Side-chain swaps in a minibinder against an ABC transporter ATPase

The target was an ABC transporter ATPase, or possibly one domain of it, with this sequence: MREIKGHIINPTNDALSLVAMDEKGQGNANHHYQVTHDNSTLVDVRFQNGPINEHGVNGLTNEVLLEIVADRLRGFQDGEYRCKENACALTHIEEAQHWLQQRTIERMRRGVEGTHKK

Its site was mostly helical and mixed charged, polar and hydrophobic side chains. Two helices and their connecting loop formed the facing surface of a 68-residue minibinder, which began as: NPLEAMVRVIRSLIAYWSERARDSQAAVDAGRNVPHHRDKLSLLGGFLRFHRRELAQAEADLREYLAQ

A model of the two together, with the target as the first chain:
Amino acid sequence: MREIKGHIINPTNDALSLVAMDEKGQGNANHHYQVTHDNSTLVDVRFQNGPINEHGVNGLTNEVLLEIVADRLRGFQDGEYRCKENACALTHIEEAQHWLQQRTIERMRRGVEGTHKK
Amino acid sequence: NPLEAMVRVIRSLIAYWSERARDSQAAVDAGRNVPHHRDKLSLLGGFLRFHRRELAQAEADLREYLAQ
């Protein structure tokens, strides 16, 4: 288990424990994380582990998490939490979404999307 | 068919970003957070130009495949 602390920046986030629960696997990545507060699990995050052609869909993706954060930031920018920092963060997340889409398209052109091939 | 899948994916991406652009255009028209949404329209215009170019290529490839 590996504790991750990049979120520790204020009292709310300081109260949240983020742990990689597994060892690194395919792609040199962890596939199981937990967020806990007061010894209770708030979020159990399991990523797609292995190529979809071999294992089917068995977890979420970076694209799903980016869409969740983007959706929340779009709401902030139309409401009382509007600010330049959230606008900038939203733009960079939308750029990240676009890069992952470009990667998918490129992999589809090479016929490797949904496989473990690079 | 992989070419059909690619066309479908690119079309869905164009639809996604077009909806985001329509939301930002509506905000500009309503006077809401205008500098933010104008910057967003510029960014999303670039994304849409990229995907539309990719779609044209994928549709041409599909037409060639189906003509065989």

All structures and outcomes here were computed, not measured. Each variant was compared with the parent sequence, meaning the best design so far, and only a superior variant replaced it.

Variant 1. Met6→Leu changed a residue in the binder's first helix that lay against target Met108 and Arg109. The variant was superior by the score, and the swap was carried forward. Leu6 kept both contacts and added target Ile105, while binder Glu54 gained a backbone hydrogen bond with Arg109. The branched, less flexible leucine probably fitted this largely hydrophobic patch more snugly.

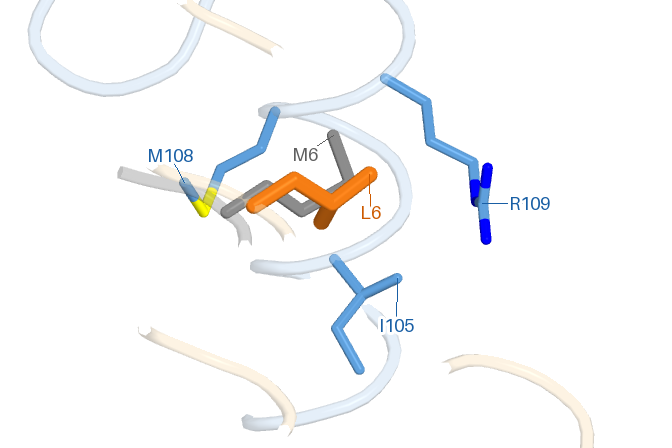
Met6→Leu, with the old side chain in gray, the new one in orange, and target Ile105, Met108 and Arg109 in blue. In every panel, a dashed line is a polar contact in that particular model; some don't hold up in repeat predictions, and the text doesn't count them.

Variant 2. Ala5→Gly removed a first-helix methyl group that only grazed target Met108. The score hardly moved, and the parent sequence stayed. Glycine remained at the edge of Met108, suggesting that the methyl contributed little.

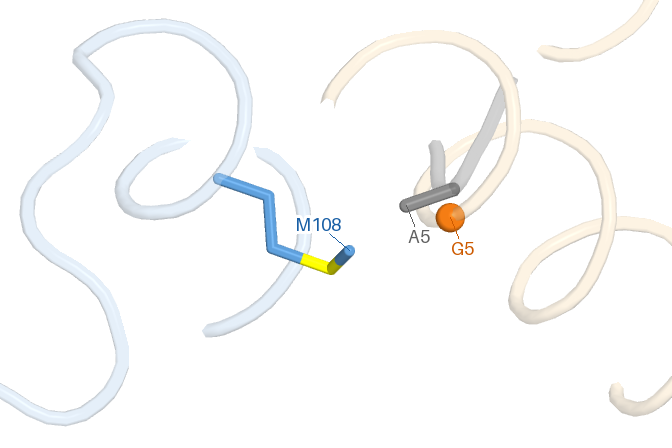
Ala5→Gly beside target Met108.

Variant 3. Trp17→His and Phe50→Tyr came together. In the first helix, Trp17 contacted target Glu94, Gln97 and Gln101, hydrogen-bonding to the last; in the second, Phe50 met target His98 and Gln102. The pair was far inferior by the score. No reliable pose emerged, and the effects of the swaps could not be separated.

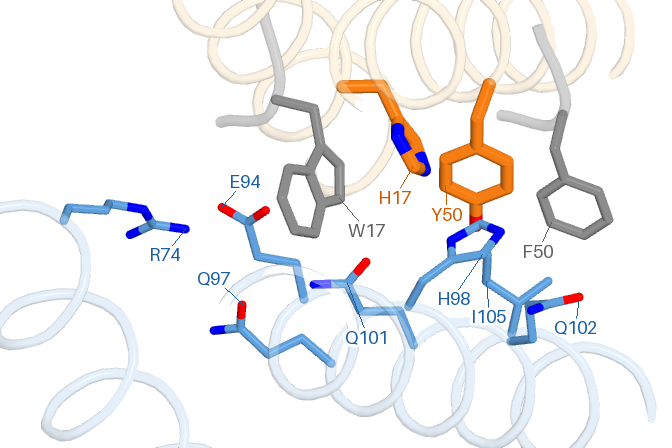
Trp17→His and Phe50→Tyr laid onto the parent's pose, near target Glu94, Gln97, His98, Gln101 and Gln102.

Variant 4. Trp17→His alone shrank the ring facing target Glu94, Gln97 and Gln101. This variant scored as inferior. Its placement was uncertain, but histidine plausibly covered too little of the target helix. The steeper drop in variant 3 suggested that Tyr50 had added a cost there.

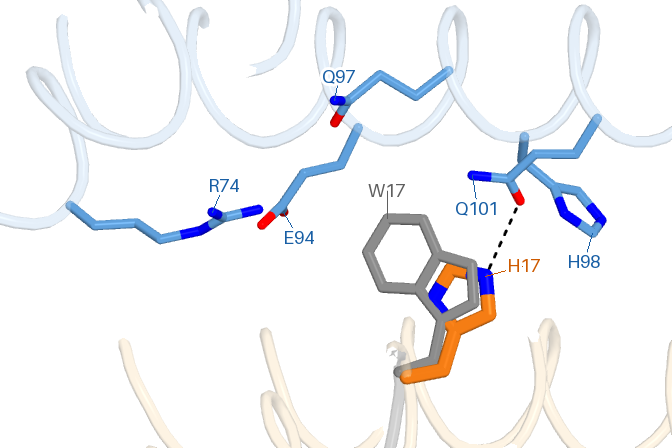
Trp17→His with target Arg74, Glu94, Gln97, His98 and Gln101.

Variant 5. Phe47→Glu replaced a second-helix ring resting on target Glu94, Glu95 and His98. By the score, the result was far inferior. No dependable complex was predicted, though losing the ring and placing a negative charge beside two glutamates were both likely penalties.

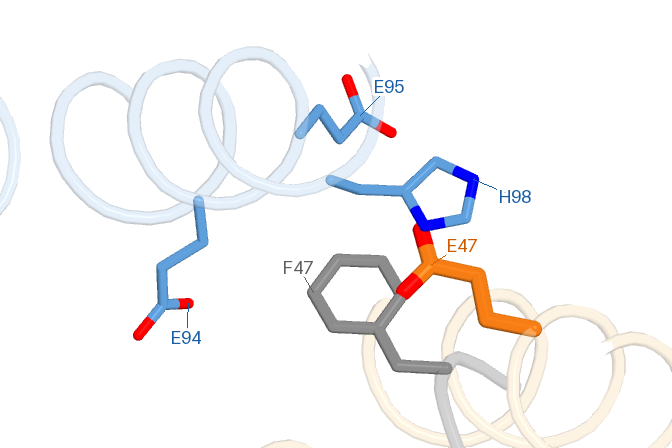
Phe47→Glu facing target Glu94, Glu95 and His98.

Variant 6. Leu6→Ala and Leu13→Ala shortened two first-helix side chains. Leu6 touched target Ile105, Met108 and Arg109, and Leu13 touched Gln101 and Ile105. The double swap proved inferior by the score. The binder could not be placed with confidence; lost hydrophobic contact at either position may have been responsible.

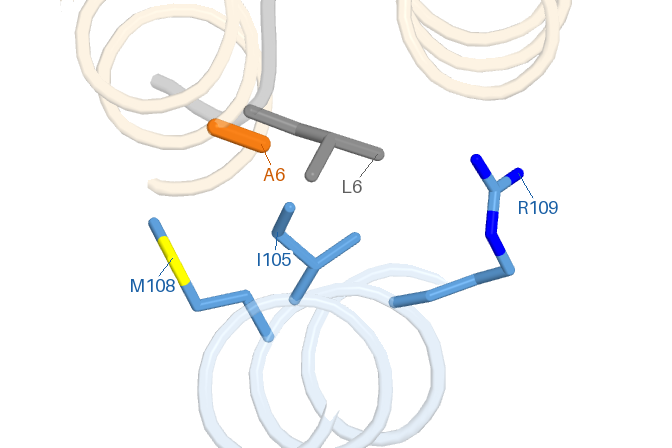
Leu6→Ala near target Ile105, Met108 and Arg109.

Variant 7. Gln57→Trp enlarged a second-helix residue that just reached target Arg109. It scored about level with the parent sequence and was not kept. Tryptophan settled against Arg109, but binder Leu43 lost contact with target Thr91, so gain and loss may have cancelled.

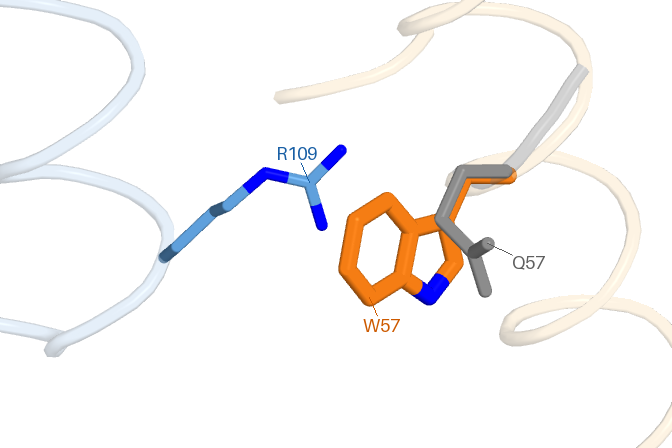
Gln57→Trp beside target Arg109.

Variant 8. Tyr16→Trp altered a first-helix residue that leaned on target Glu67 and hydrogen-bonded to both Glu67 and Arg74. The score marked this variant as inferior. Its pose was unresolved, but tryptophan lacks the hydroxyl that can both donate and accept hydrogen bonds, which probably suited this oppositely charged pair.

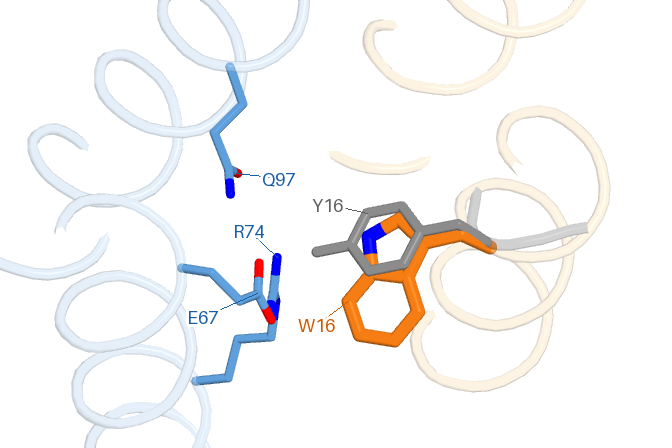
Tyr16→Trp with target Glu67, Arg74 and Gln97.

Variant 9. Phe50→Ile exchanged the ring lying on target His98 and Gln102 for a branched side chain. The score was essentially unchanged, so Phe50 stayed. Ile50 held only His98. Binder His51 lost its contacts with that histidine, while binder Glu54 traded its salt bridge with target Arg109 for a hydrogen bond to Gln102. This region apparently tolerated some rearrangement.

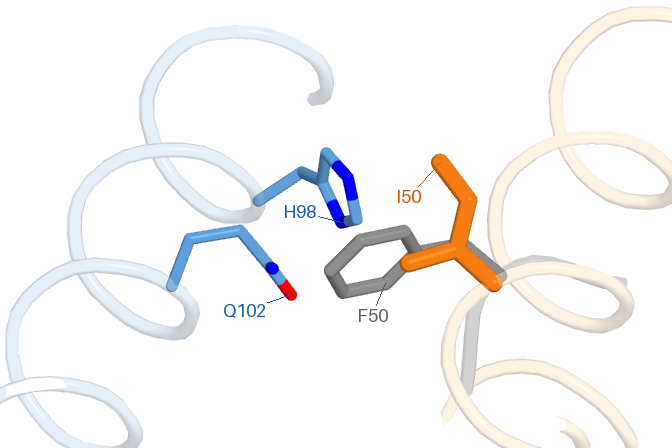
Phe50→Ile opposite target His98 and Gln102.

Variant 10. Leu13→Phe put an aromatic ring where leucine had touched target Gln101 and Ile105. This variant was far superior by the score and became the parent sequence. Phe13 kept those contacts and reached target Thr104. Binder Tyr16 gained a hydrogen bond to target Gln97, and binder Trp17 and His51 gained packing against target His98 and Gln101, respectively. The ring probably filled spare room and helped seat its neighbors.

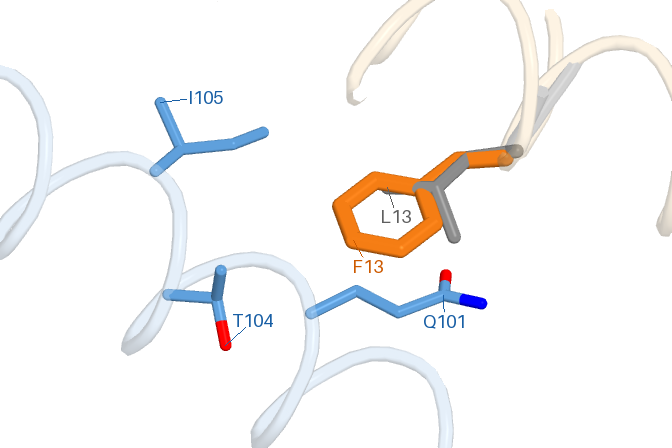
Leu13→Phe among target Gln101, Thr104 and Ile105.

Variant 11. His36→Asn and Gln57→Asp changed the second helix, where His36 contacted target Gln77 and Ala87, and Gln57 brushed Arg109. Together they were far inferior by the score. Without a trustworthy pose, the contacts could not explain the drop or assign it to either swap.

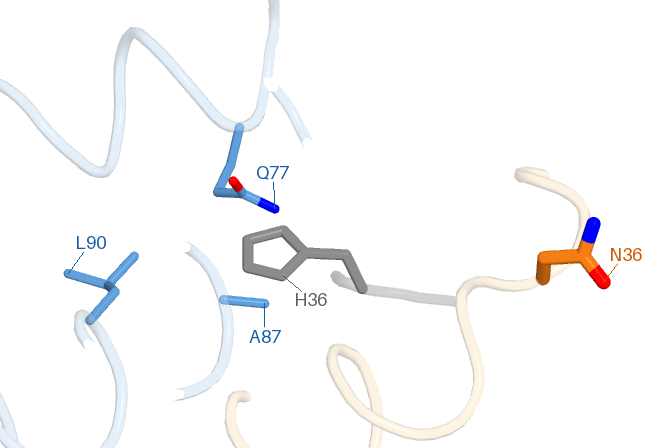
His36→Asn laid onto the parent's pose, near target Gln77, Ala87 and Leu90.

Variant 12. Arg20→Trp was combined with His37→Lys. First-helix Arg20 lay against target Arg74 despite their like charges, and second-helix His37 hydrogen-bonded to target Asp78. The combination scored as inferior. Trp20 still met Arg74, but Lys37 had no stable partner. Binder Pro35 gained contacts, whereas Asn33 and His36 let go of target Gln77, Phe13 left target Thr104, and binder Arg32 approached the like-charged target Arg82. These shifts may have outweighed any relief of repulsion at position 20.

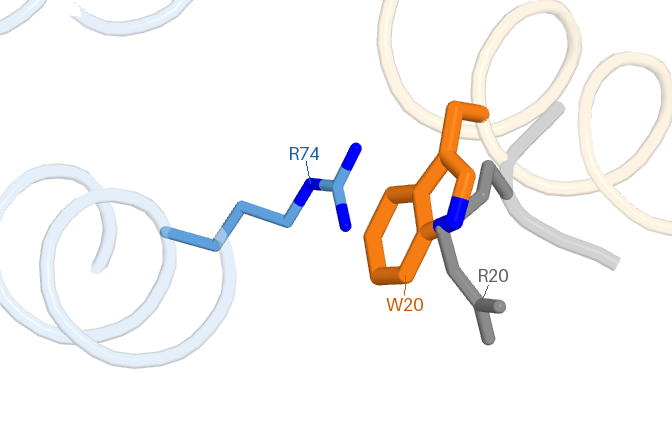
Arg20→Trp beside target Arg74.

Variant 13. Trp17→Leu replaced the ring that now spanned target Glu94, Gln97, His98 and Gln101 and hydrogen-bonded to Gln101. The score placed it as far inferior. Leucine scarcely reached Gln101, and binder Tyr16 and His51 lost hydrogen bonds to target Gln97 and His98, respectively. Taken with the histidine result, this suggested that neither a small ring nor hydrophobicity alone could stand in for tryptophan.

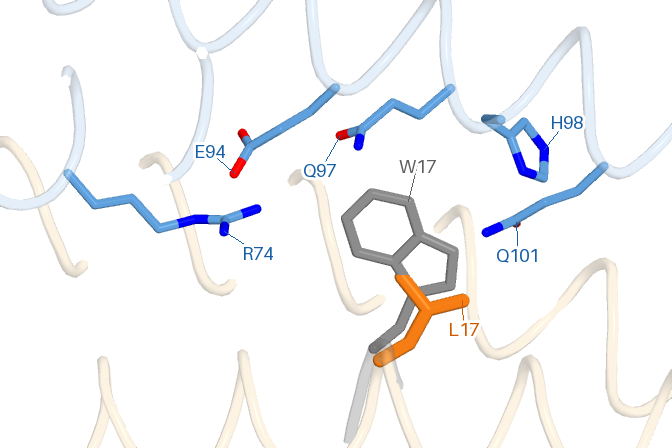
Trp17→Leu with target Arg74, Glu94, Gln97, His98 and Gln101.

Variant 14. Leu6→Ala, by itself, trimmed the side chain touching target Ile105, Met108 and Arg109. It was far inferior by the score. Alanine only skimmed Met108, and binder Asp61 lost its salt bridge with Arg109. Leucine's bulk probably anchored this end of the binder. The milder drop in variant 6 was relative to a different parent sequence.

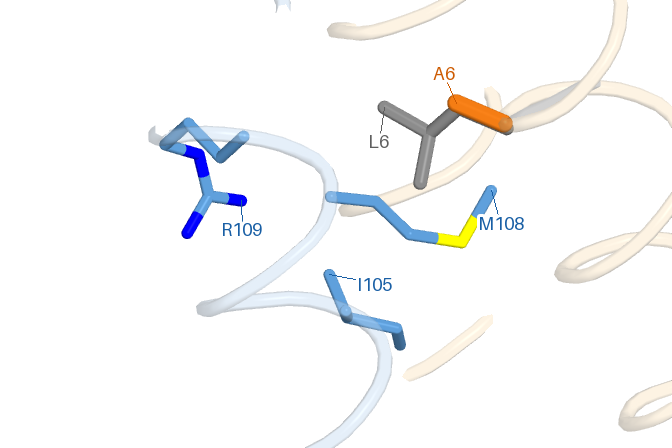
Leu6→Ala facing target Ile105, Met108 and Arg109.

Variant 15. His37→Asn and Leu44→Tyr both lay in the second helix. His37 hydrogen-bonded to target Asp78, whereas Leu44 made no consistent target contact. The variant was superior by the score, and both swaps were carried forward. Asn37 had no lasting partner, but Tyr44 hydrogen-bonded to target Glu94 and packed against it in place of binder Lys40, which kept its salt bridge. The tyrosine contacts offered a plausible explanation, although neither swap was tested alone.

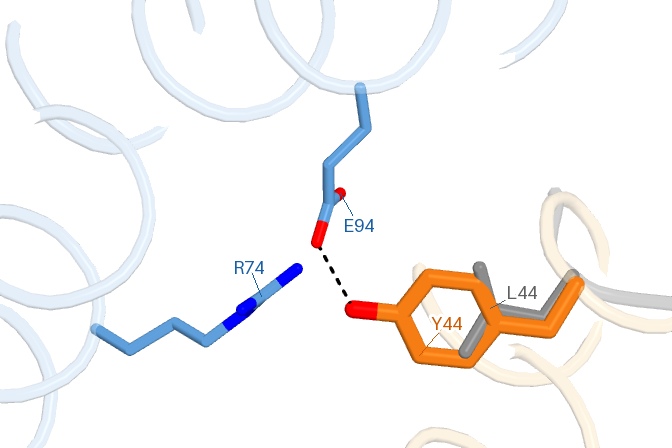
Leu44→Tyr near target Arg74 and Glu94.

Variant 16. His36→Asn alone removed the ring resting on target Gln77 and Ala87. By the score, it was inferior. Asn36 only lightly touched target Ala87, Cys88 and Thr91. Binder Asn33 lost its hydrogen bond to the Gln77 backbone, and distant binder Pro2 and Leu3 left target Val112. Histidine may have helped hold the binder's overall orientation.

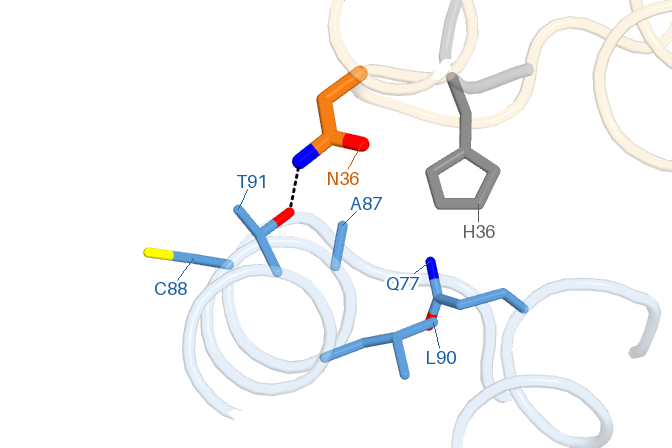
His36→Asn with target Gln77, Ala87, Cys88 and Thr91.

Variant 17. Trp17→Thr and Phe47→Tyr changed two rings that shared target Glu94 and His98; Trp17 also met Gln97 and Gln101, and Phe47 met Glu95. This pair scored as far inferior. No convincing pose was obtained. Losing tryptophan again was a likely contributor, but the effect of Tyr47 remained unknown.

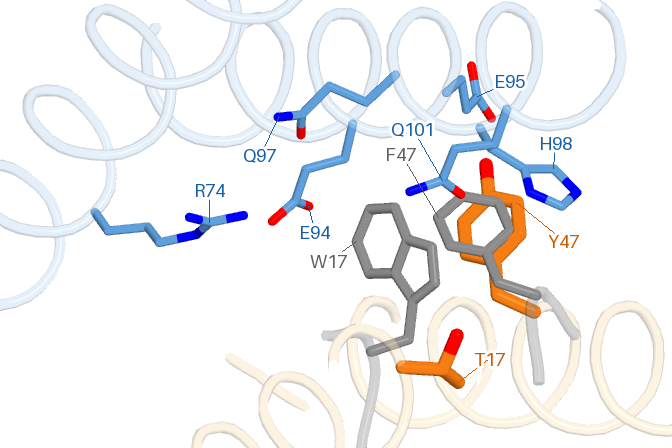
Trp17→Thr and Phe47→Tyr laid onto the parent's pose, near target Glu94, Glu95, Gln97, His98 and Gln101.

Variant 18. Phe13→His accompanied Asn33→Thr. Phe13 covered target Gln101, Thr104 and Ile105, while Asn33, in the binder's loop, touched target Arg82 and hydrogen-bonded to the Gln77 backbone. The outcome was inferior by the score. His13 missed Thr104, Thr33 made no persistent contact, and binder His36 lost Gln77. New contacts from binder Val34 to target Arg82 and binder Lys40 to target Thr91 apparently did not compensate, and either swap could have mattered.

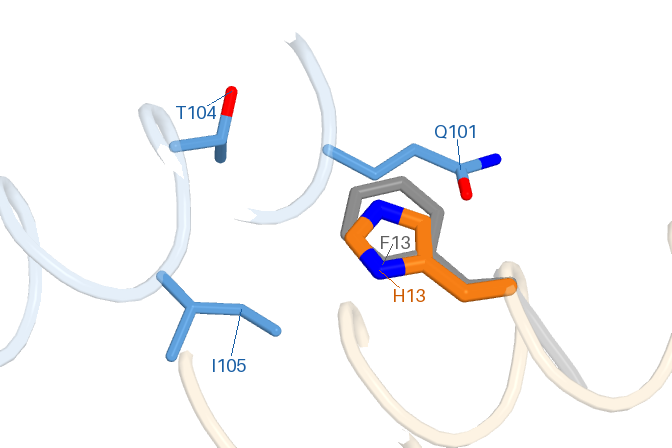
Phe13→His among target Gln101, Thr104 and Ile105.

Variant 19. Phe13→Ala removed the ring on target Gln101, Thr104 and Ile105, and Lys40→Glu reversed a second-helix charge. Lys40 had touched target Leu90, hydrogen-bonded to Thr91 and formed a salt bridge with Glu94. The variant was far inferior by the score. Ala13 hardly reached Gln101, and Glu40 kept the Thr91 bond but sat near the negative Glu94. Lost packing and charge repulsion were both plausible causes.

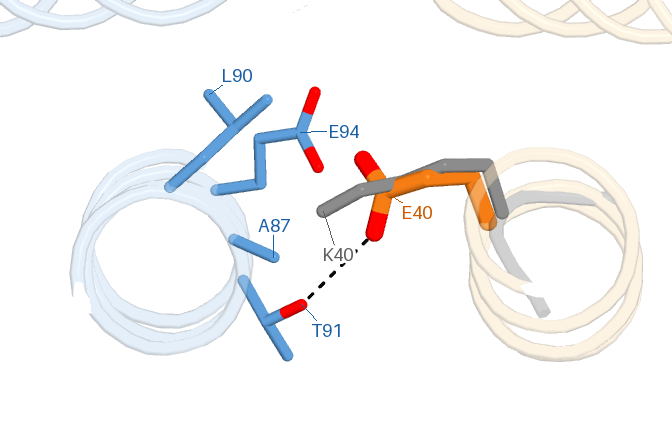
Lys40→Glu with target Ala87, Leu90, Thr91 and Glu94.

The best design was variant 15, carrying Met6→Leu, Leu13→Phe, His37→Asn and Leu44→Tyr. It was far superior to the start by the score, and its interface was predicted with confidence. Its sequence was: NPLEALVRVIRSFIAYWSERARDSQAAVDAGRNVPHNRDKLSLYGGFLRFHRRELAQAEADLREYLAQ

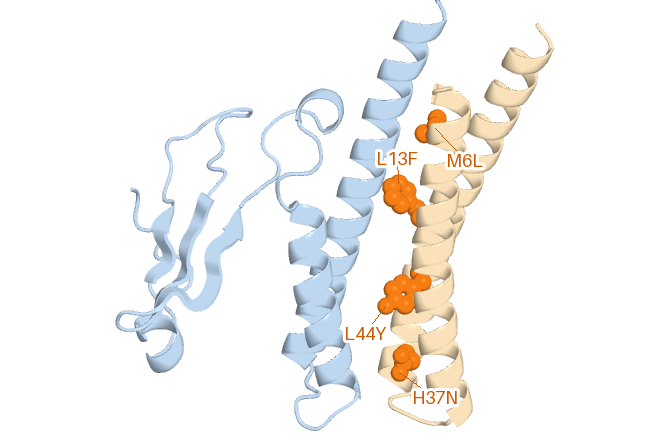
The whole final complex, with the target in pale blue, the binder in pale orange, and side chains that differ from the start as orange spheres.

For this target, the predictions favored bulky side chains along the helix running from Glu94 to Arg109. On the binder, that meant leucine at position 6 against target Ile105 and Met108, phenylalanine at 13 reaching Thr104, tryptophan at 17 bonding to Gln101, and phenylalanine at 47 against His98. Around this core, they favored binder Tyr16 bridging target Glu67 and Arg74, and binder His36 beside target Gln77. Support for binder Asn33 at Gln77, and for Lys40 and Tyr44 as partners of target Glu94, came from contacts and paired swaps only. Binder positions 5, 50 and 57 each tolerated a single swap without benefit.

The predictions disfavored shrinking the core side chains, replacing Tyr16 with a ring that lacked its hydroxyl, and variants that loosened the hold on target Gln77 or placed a negative charge near target Glu94 and Glu95.